Changing the side chains of an antibody against a DUF6680 family protein

A protein surface that mixes charged and aromatic groups poses a double problem. A binder must cover the nonpolar patches while compensating any charge it shields from water. The site considered here, on a DUF6680 family protein from Bradyrhizobium, combines helices rich in lysine and arginine with a loop carrying an aspartate between two aromatic residues.

Target sequence, possibly a single domain of the protein: MEGFREKNARRLTIFRTLMATRATNQSPAHVEALNAAPIDFYKDKQVMDAWEEYFMHLTSEPGNNPTWGPRRVDLFVKLLALIGAKVGYDFNVAQMNRIYFPNGRSRHR

The binder is an antibody Fv, with heavy (HC) and light (LC) variable domains numbered sequentially along each chain.

Starting design: VH: EVQLVESGGGLIQPGGSLRLSCAASGLTVSKYWMSWVRQAPGKGLEWVSVIDNDGDTEYADSVKGRFTISRDNSKNTLYLQMNSLRAEDTAVYYCAREGFGFTSWGQGTLVTVSS VL: DIQMTQSPSSLSASVGDRVTITCQASQDISDFLNWYQQKPGKAPKLLIYDASNLHTGVPSRFSGSGSGTDFTFTISSLQPEDIATYYCQQNLDGVTTFGQGTRLEIK

Backbone model:
């Protein structure tokens, strides 16, 4: 079995990179972290379901849909909450929205 | 409300064994990373051990091979089995839940290792 | 292992003063650094997580900054109830290390 540090270092790196690039979802770092997540979370159905939902939304066409952007953020925050729980972070969607919009601008309006 | 209540501390001779318990309410211990953190009298905080929500564990070098962290999910309780106790293990032992940092702490249980 | 060097070891300040405590990591820990307050006889309380994020319910006079190896904790206007020992903690990979602590006193 892989050791605690090796497993969690990779998972923490994925989580941290997704957090750091939360506003730049097209950046190479964001995409690389997103693509790496299935490898480290393969056996976690909740994480993988959220990952698939976020990934599928990212590959869909925004068109003139005014909810495409807000939905992207909702799906991303859900994925981050699930990954965060696996790497020792305890938060919910409301806490995640505050982190995502640190200057007080928030989706909860 | 989250509550963590440690018990099992006391006075023990060097070389002895002791098992600490941390009873949780308001959270499910198996959903979170749970840690033991100790503080020797008048000293700073020292992390001791962690169990993650997969059940994988790690230990500080100073206790590796002597201490075992575990949990009983049916009792919602975290444990620290301490063997081969030494004078330097004398401390207040806290259990703590990881969240964004250690967001919930118990009030601690004192372990004194003395002749 | 990652060593955390906290400065100063103790510090005296007056009510209303700006107080600054620093923490230095022996290697890059990105922003995986937390700050705790501990009063005598009590368990520690989380104040700041991941370098700069204020934990729920913590007064806004507390703040944190930094990344990599150098981190700063600030109390913008010291209050009498802020008398405590403050600890930094790195948590890069779940195997965590605390700084030695800073004892804060009122002059």

All structures and effects on binding are computed estimates, untested by experiment. Each candidate is made from, and compared with, the best design so far, called the baseline.

1. The first candidate is HC Y32K/LC F32W. HC Tyr32, in CDR-H1, rests against target Asp90, and LC Phe32, in CDR-L1, against target Arg16 and Tyr89. Our model estimates that the pair boosts binding, and it becomes the baseline. Lys32 adds a salt bridge to Asp90, while Trp32 touches only Arg16. The new charge pair and a broader ring beside arginine are both plausible contributors.

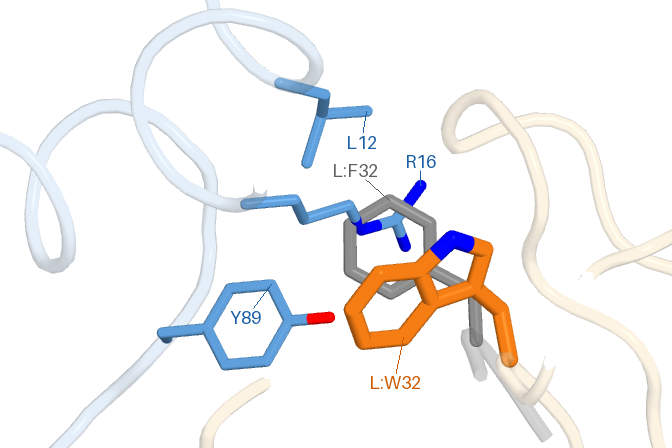
LC F32W beside target Leu12, Arg16 and Tyr89, with the old side chain gray, the new one orange and target residues blue. Only one of the repeated predictions is pictured each time, with dashes for its possible hydrogen bonds; the discussion ignores those that don't recur across predictions.

2. In HC W33L/LC L92Y, the CDR-H1 tryptophan being replaced touches target Phe4, Asn8, Val87 and Gly88 and hydrogen-bonds to the backbone of target Lys86. LC Leu92, in CDR-L3, hydrogen-bonds through its backbone to target Arg16. The variant is predicted to bind worse and is dropped. No reliable pose emerges. Leucine has neither the breadth nor the hydrogen-bond donor of tryptophan, a likely cost, although Tyr92 may share the blame.

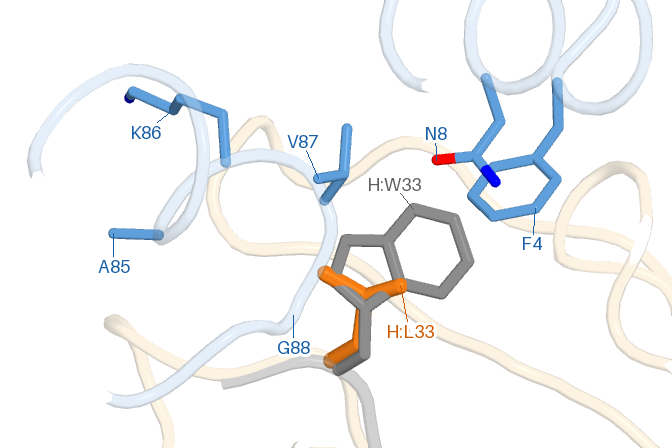
HC W33L with target Phe4, Asn8 and Ala85 through Gly88.

3. HC E98V alters a CDR-H3 glutamate that lies against target Gly88. This variant is computed to bind better than the baseline, which it replaces. Val98 only grazes target Gly88 and Asp90, so added contact is an unlikely explanation. The benefit may come from removing an unpaired negative charge near Asp90.

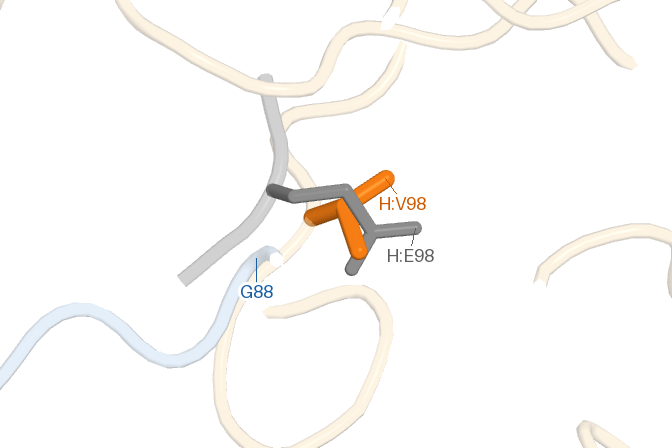
HC E98V beside target Gly88.

4. Next comes LC W32Y/V95I. Trp32 contacts target Arg16, and Val95, in CDR-L3, contacts target Phe4 and Arg5. What the pair produces is essentially unaltered predicted binding, so the baseline stands. Both new residues keep the same partners, suggesting that these positions accept a similar aromatic ring and a similar branched side chain.

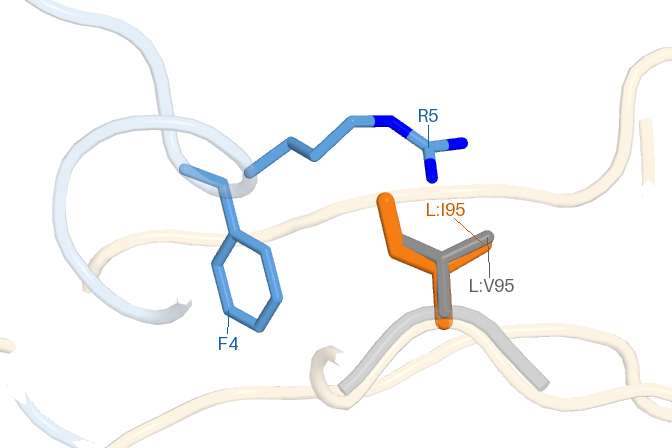
LC V95I beside target Phe4 and Arg5.

5. HC D52E/F100L changes two loops. Asp52, in CDR-H2, touches target Phe4, forms a salt bridge with Lys7 and hydrogen-bonds to Asn8. Phe100, in CDR-H3, lies against target Tyr89, Asp90, Phe91 and Gln95. Our model estimates greatly diminished binding, and the pair is discarded. The complex cannot be placed with confidence. Glutamate's extra methylene may disrupt a closely fitted polar network, but its effect cannot be separated here from the loss of the ring.

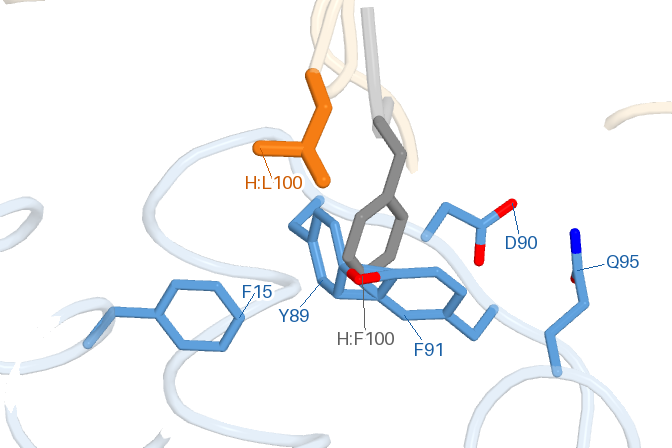
HC F100L with target Phe15, Tyr89, Asp90, Phe91 and Gln95.

6. In HC D56Y/LC N53T, the outgoing CDR-H2 aspartate forms a salt bridge with target Lys7, and the outgoing CDR-L2 asparagine hydrogen-bonds to target Arg98. The variant is expected to bind far worse, leaving the baseline in place. Again there is no dependable structure. Tyrosine brings bulk in place of charge, and threonine may not reach Arg98, so either could be responsible.

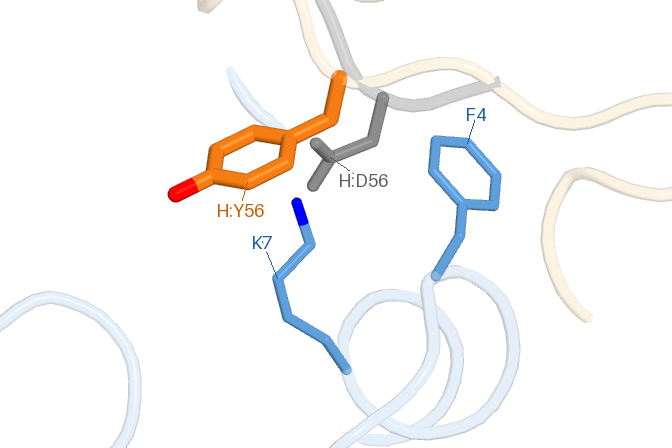
HC D56Y near target Phe4 and Lys7.

7. HC K32Y/N53Y replaces the lysine paired with target Asp90 and a CDR-H2 asparagine that touches and hydrogen-bonds to target Lys86. According to the prediction, it binds much as the baseline does, and it is not kept. The tyrosines retain contact with Asp90 and Lys86, respectively, but lose the polar bonds. HC Asp54 also loses a salt bridge to Lys86, and HC Phe100 leaves target Gln95. The changes may both be neutral, or they may cancel.

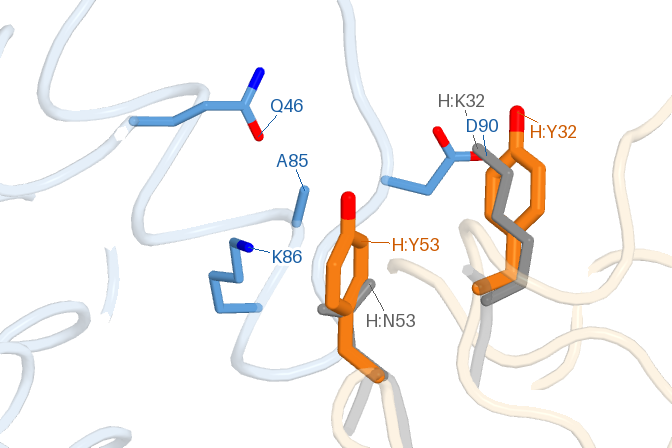
HC K32Y/N53Y with target Gln46, Ala85, Lys86 and Asp90.

8. HC F100S exchanges the ring lying against target Tyr89, Asp90, Phe91 and Gln95 for a small polar group. The predicted result is roughly unaltered binding, and the baseline keeps Phe100. Serine still reaches Tyr89 and Phe91. The ring thus appears dispensable, which shifts suspicion in candidate 5 toward D52E, although leucine itself is not tested alone.

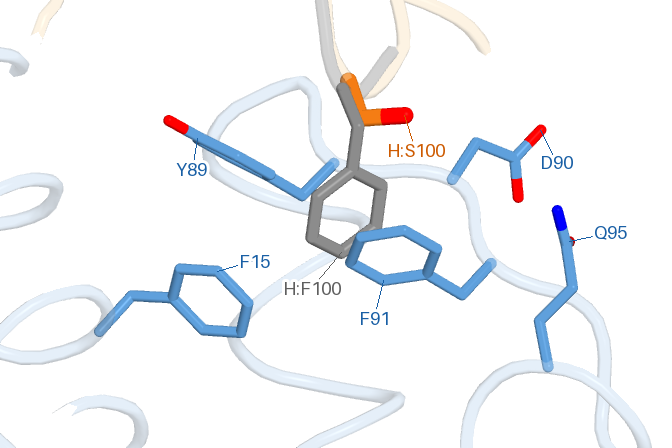
HC F100S with target Phe15, Tyr89, Asp90, Phe91 and Gln95.

9. LC D50G/L92P involves a CDR-L2 aspartate hydrogen-bonded to target Tyr89 and the leucine whose backbone binds target Arg16. Our model estimates diminished binding, and neither change is retained. Gly50 has no stable partner. Pro92 preserves its backbone bond, but neighboring LC Asn91 loses its own to Arg16. HC Phe100 trades target Asp90 and Gln95 for Ile99, and LC Trp32 picks up Tyr89. The shifted contacts apparently fail to repay the lost hydrogen bonds.

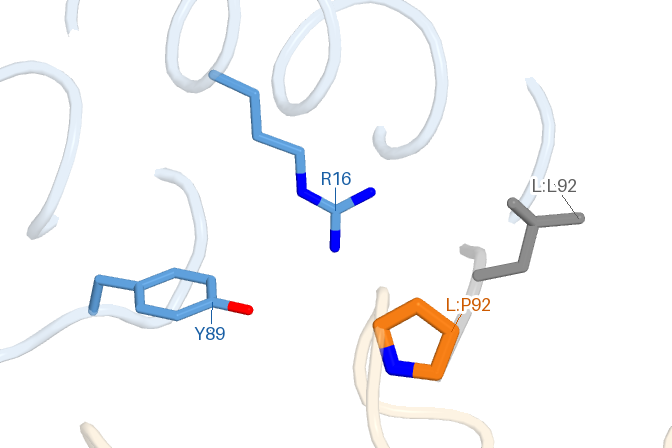
LC L92P near target Arg16 and Tyr89.

10. HC N53Y/LC T56Q replaces the asparagine bonded to target Lys86 and a CDR-L2 threonine that brushes target Asn92 and Ala94. This variant is predicted to bind better, and it becomes the baseline. Tyr53 lies across target Ala85 and Lys86, although HC Asp54 loses its salt bridge to the latter. Gln56 makes no persistent contact. The ring is the likelier contributor, and in candidate 7 its benefit may have been offset by removing HC Lys32, but no variant isolates it.

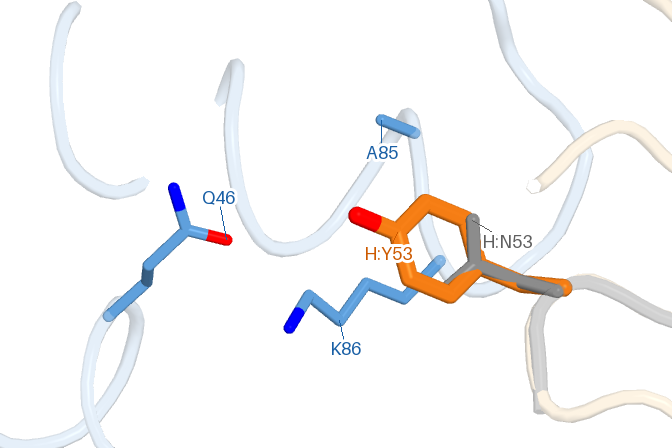
HC N53Y with target Gln46, Ala85 and Lys86.

11. In HC F100R/LC N91E, the original phenylalanine now touches target Tyr89 and Phe91, and the CDR-L3 asparagine binds target Arg16 through its backbone. The variant is computed to bind worse than the baseline, so it is set aside. Arg100 touches only Tyr89. Both Glu91 and LC Leu92 lack the backbone bonds to Arg16, and HC Asp54 approaches the like charge of target Asp44. Since position 100 tolerates serine, disturbance of CDR-L3 is a plausible cause, though arginine may carry its own cost.

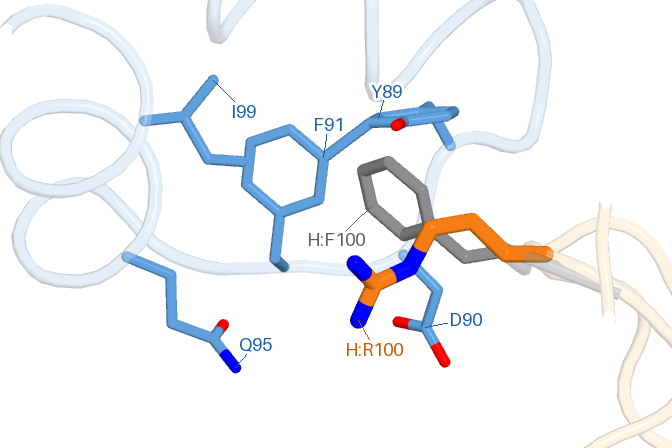
HC F100R with target Tyr89, Asp90, Phe91, Gln95 and Ile99.

12. HC D56N substitutes an amide for the carboxylate paired with target Lys7. The predicted effect is about the same binding, and Asp56 stays. Asn56 touches target Phe4. HC Asp52 and Asp54 also lose Lys7, Asp52 loses target Asn8, and Asp54 nears target Asp44. New hydrogen bonds, from HC Trp33 to the backbone of target Ala85 and from HC Tyr53 to target Gln46, may compensate. Loss of this charge alone therefore seems insufficient to explain candidate 6.

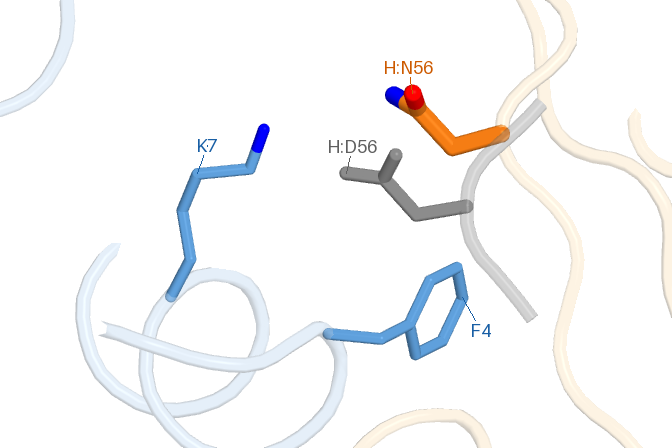
HC D56N near target Phe4 and Lys7.

13. LC V95W enlarges the side chain that meets target Phe4 and Arg5. Our model estimates that it diminishes binding, and valine is kept. Trp95 touches only Arg5. HC Asp52 loses target Asn8, while HC Asp54 exchanges target Lys7 and Arg11 for Lys86 and nears Asp44. HC Tyr53 gains a hydrogen bond to target Gln46. A space that accepts isoleucine is probably too small for tryptophan, which shifts the whole fit.

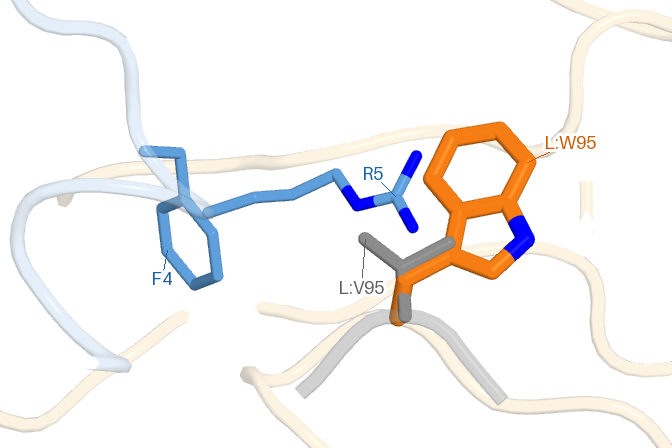
LC V95W beside target Phe4 and Arg5.

14. HC G99V/LC D93E alters a CDR-H3 glycine that skims target Gly88 and a CDR-L3 aspartate that touches target Arg5 and Ala9, forming a salt bridge with Arg5. The variant is expected to bind worse and is not adopted. Val99 contacts target Tyr89 and Asp90. Glu93 keeps only Ala9, and Arg5 pairs with HC Glu58 instead. The longer acid may fit poorly, or valine may restrict a loop that needs glycine.

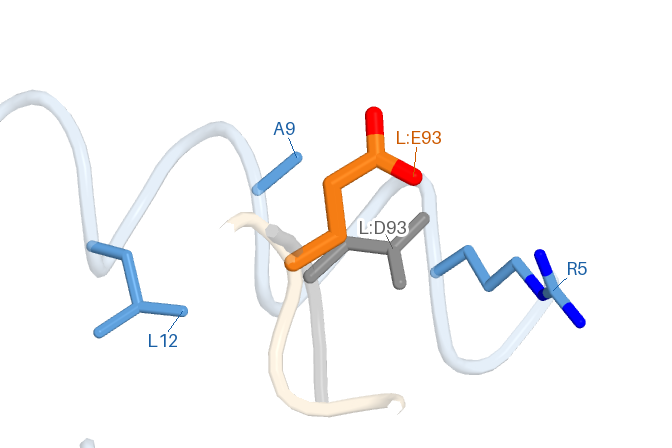
LC D93E with target Arg5, Ala9 and Leu12.

15. HC Y53D/LC D93S replaces the ring over target Ala85 and Lys86 and the aspartate paired with target Arg5. Its predicted binding is weaker than that of the baseline, which remains. Ser93 touches only target Ala9. HC Asp53 and Asp54 both form salt bridges with Lys86, and HC Glu58 takes up Arg5. These charge pairs apparently do not make up for losing the ring, the original Arg5 bridge, or both.

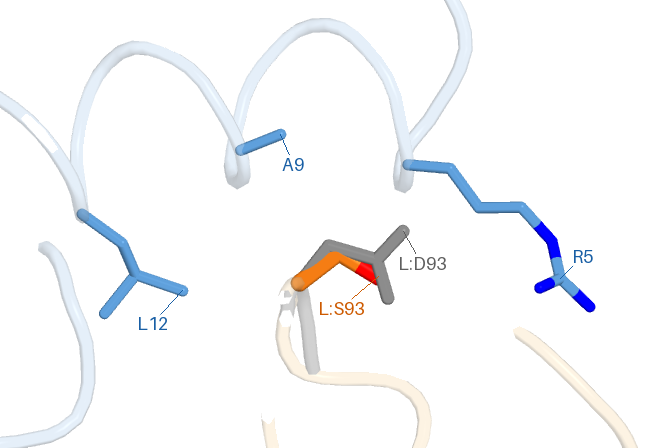
LC D93S with target Arg5, Ala9 and Leu12.

16. HC V98A/F100T shrinks two CDR-H3 residues, one just reaching target Gly88 and the other lying against target Tyr89 and Phe91. What it produces is practically unaltered predicted binding, and the baseline is retained. Ala98 still grazes Gly88, while Thr100 touches Tyr89 and forms a hydrogen bond between its backbone and that of Gly88. This supports the inference that candidate 3 gains by removing glutamate, with little owed to valine itself.

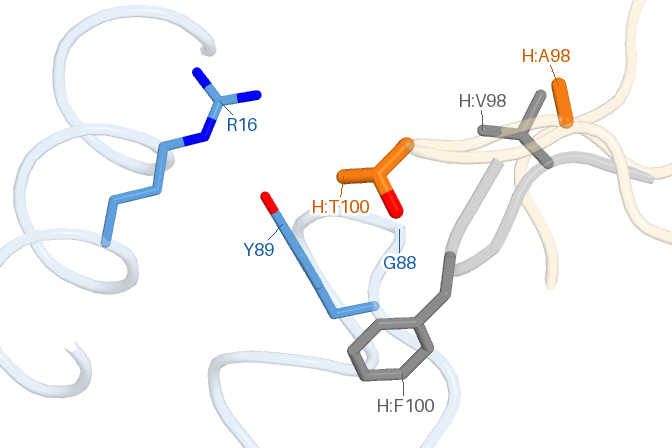
HC V98A/F100T near target Arg16, Gly88 and Tyr89, with the old binder laid onto the new pose.

The best design overall is candidate 10, carrying HC Y32K/N53Y/E98V and LC F32W/T56Q. It is predicted to bind far better than the starting design, with moderate confidence in the modeled interface.

Final design: VH: EVQLVESGGGLIQPGGSLRLSCAASGLTVSKKWMSWVRQAPGKGLEWVSVIDYDGDTEYADSVKGRFTISRDNSKNTLYLQMNSLRAEDTAVYYCARVGFGFTSWGQGTLVTVSS VL: DIQMTQSPSSLSASVGDRVTITCQASQDISDWLNWYQQKPGKAPKLLIYDASNLHQGVPSRFSGSGSGTDFTFTISSLQPEDIATYYCQQNLDGVTTFGQGTRLEIK

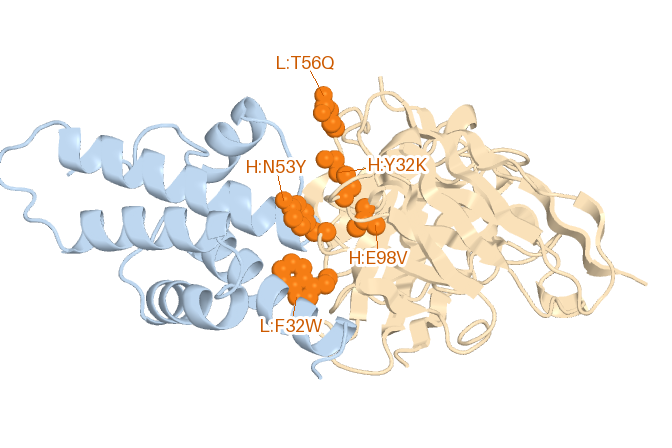
The whole final complex, with the target pale blue, the binder pale orange and side chains that differ from the start as orange spheres.

Against this target, the predictions favor close-fitting nonpolar contacts bordered by complementary charges. Target Phe4 is best met by HC Trp33 and Val50, together with a modest branched residue at LC 95. Short acids at HC 52, HC 54 and LC 93 suit target Lys7, Arg11 and Arg5. Target Asp90 is served by HC Lys32 and Arg97, with a small neutral residue at HC 98. Aromatic rings fit at HC 53, over target Ala85 and Lys86, and at LC 32, beside target Arg16. The favored designs also preserve the backbone bonds from LC 91 and 92 to Arg16 and the bond from LC Asp50 to target Tyr89. HC 100 tolerates a small polar residue, and HC 56 tolerates asparagine.

The clearest features to avoid are an acid at HC 98 and a bulky ring at LC 95. On the less certain evidence of paired changes, the predictions also disfavor shrinking HC Trp33, lengthening HC Asp52, enlarging HC Asp56 or Gly99, and replacing LC Asp93.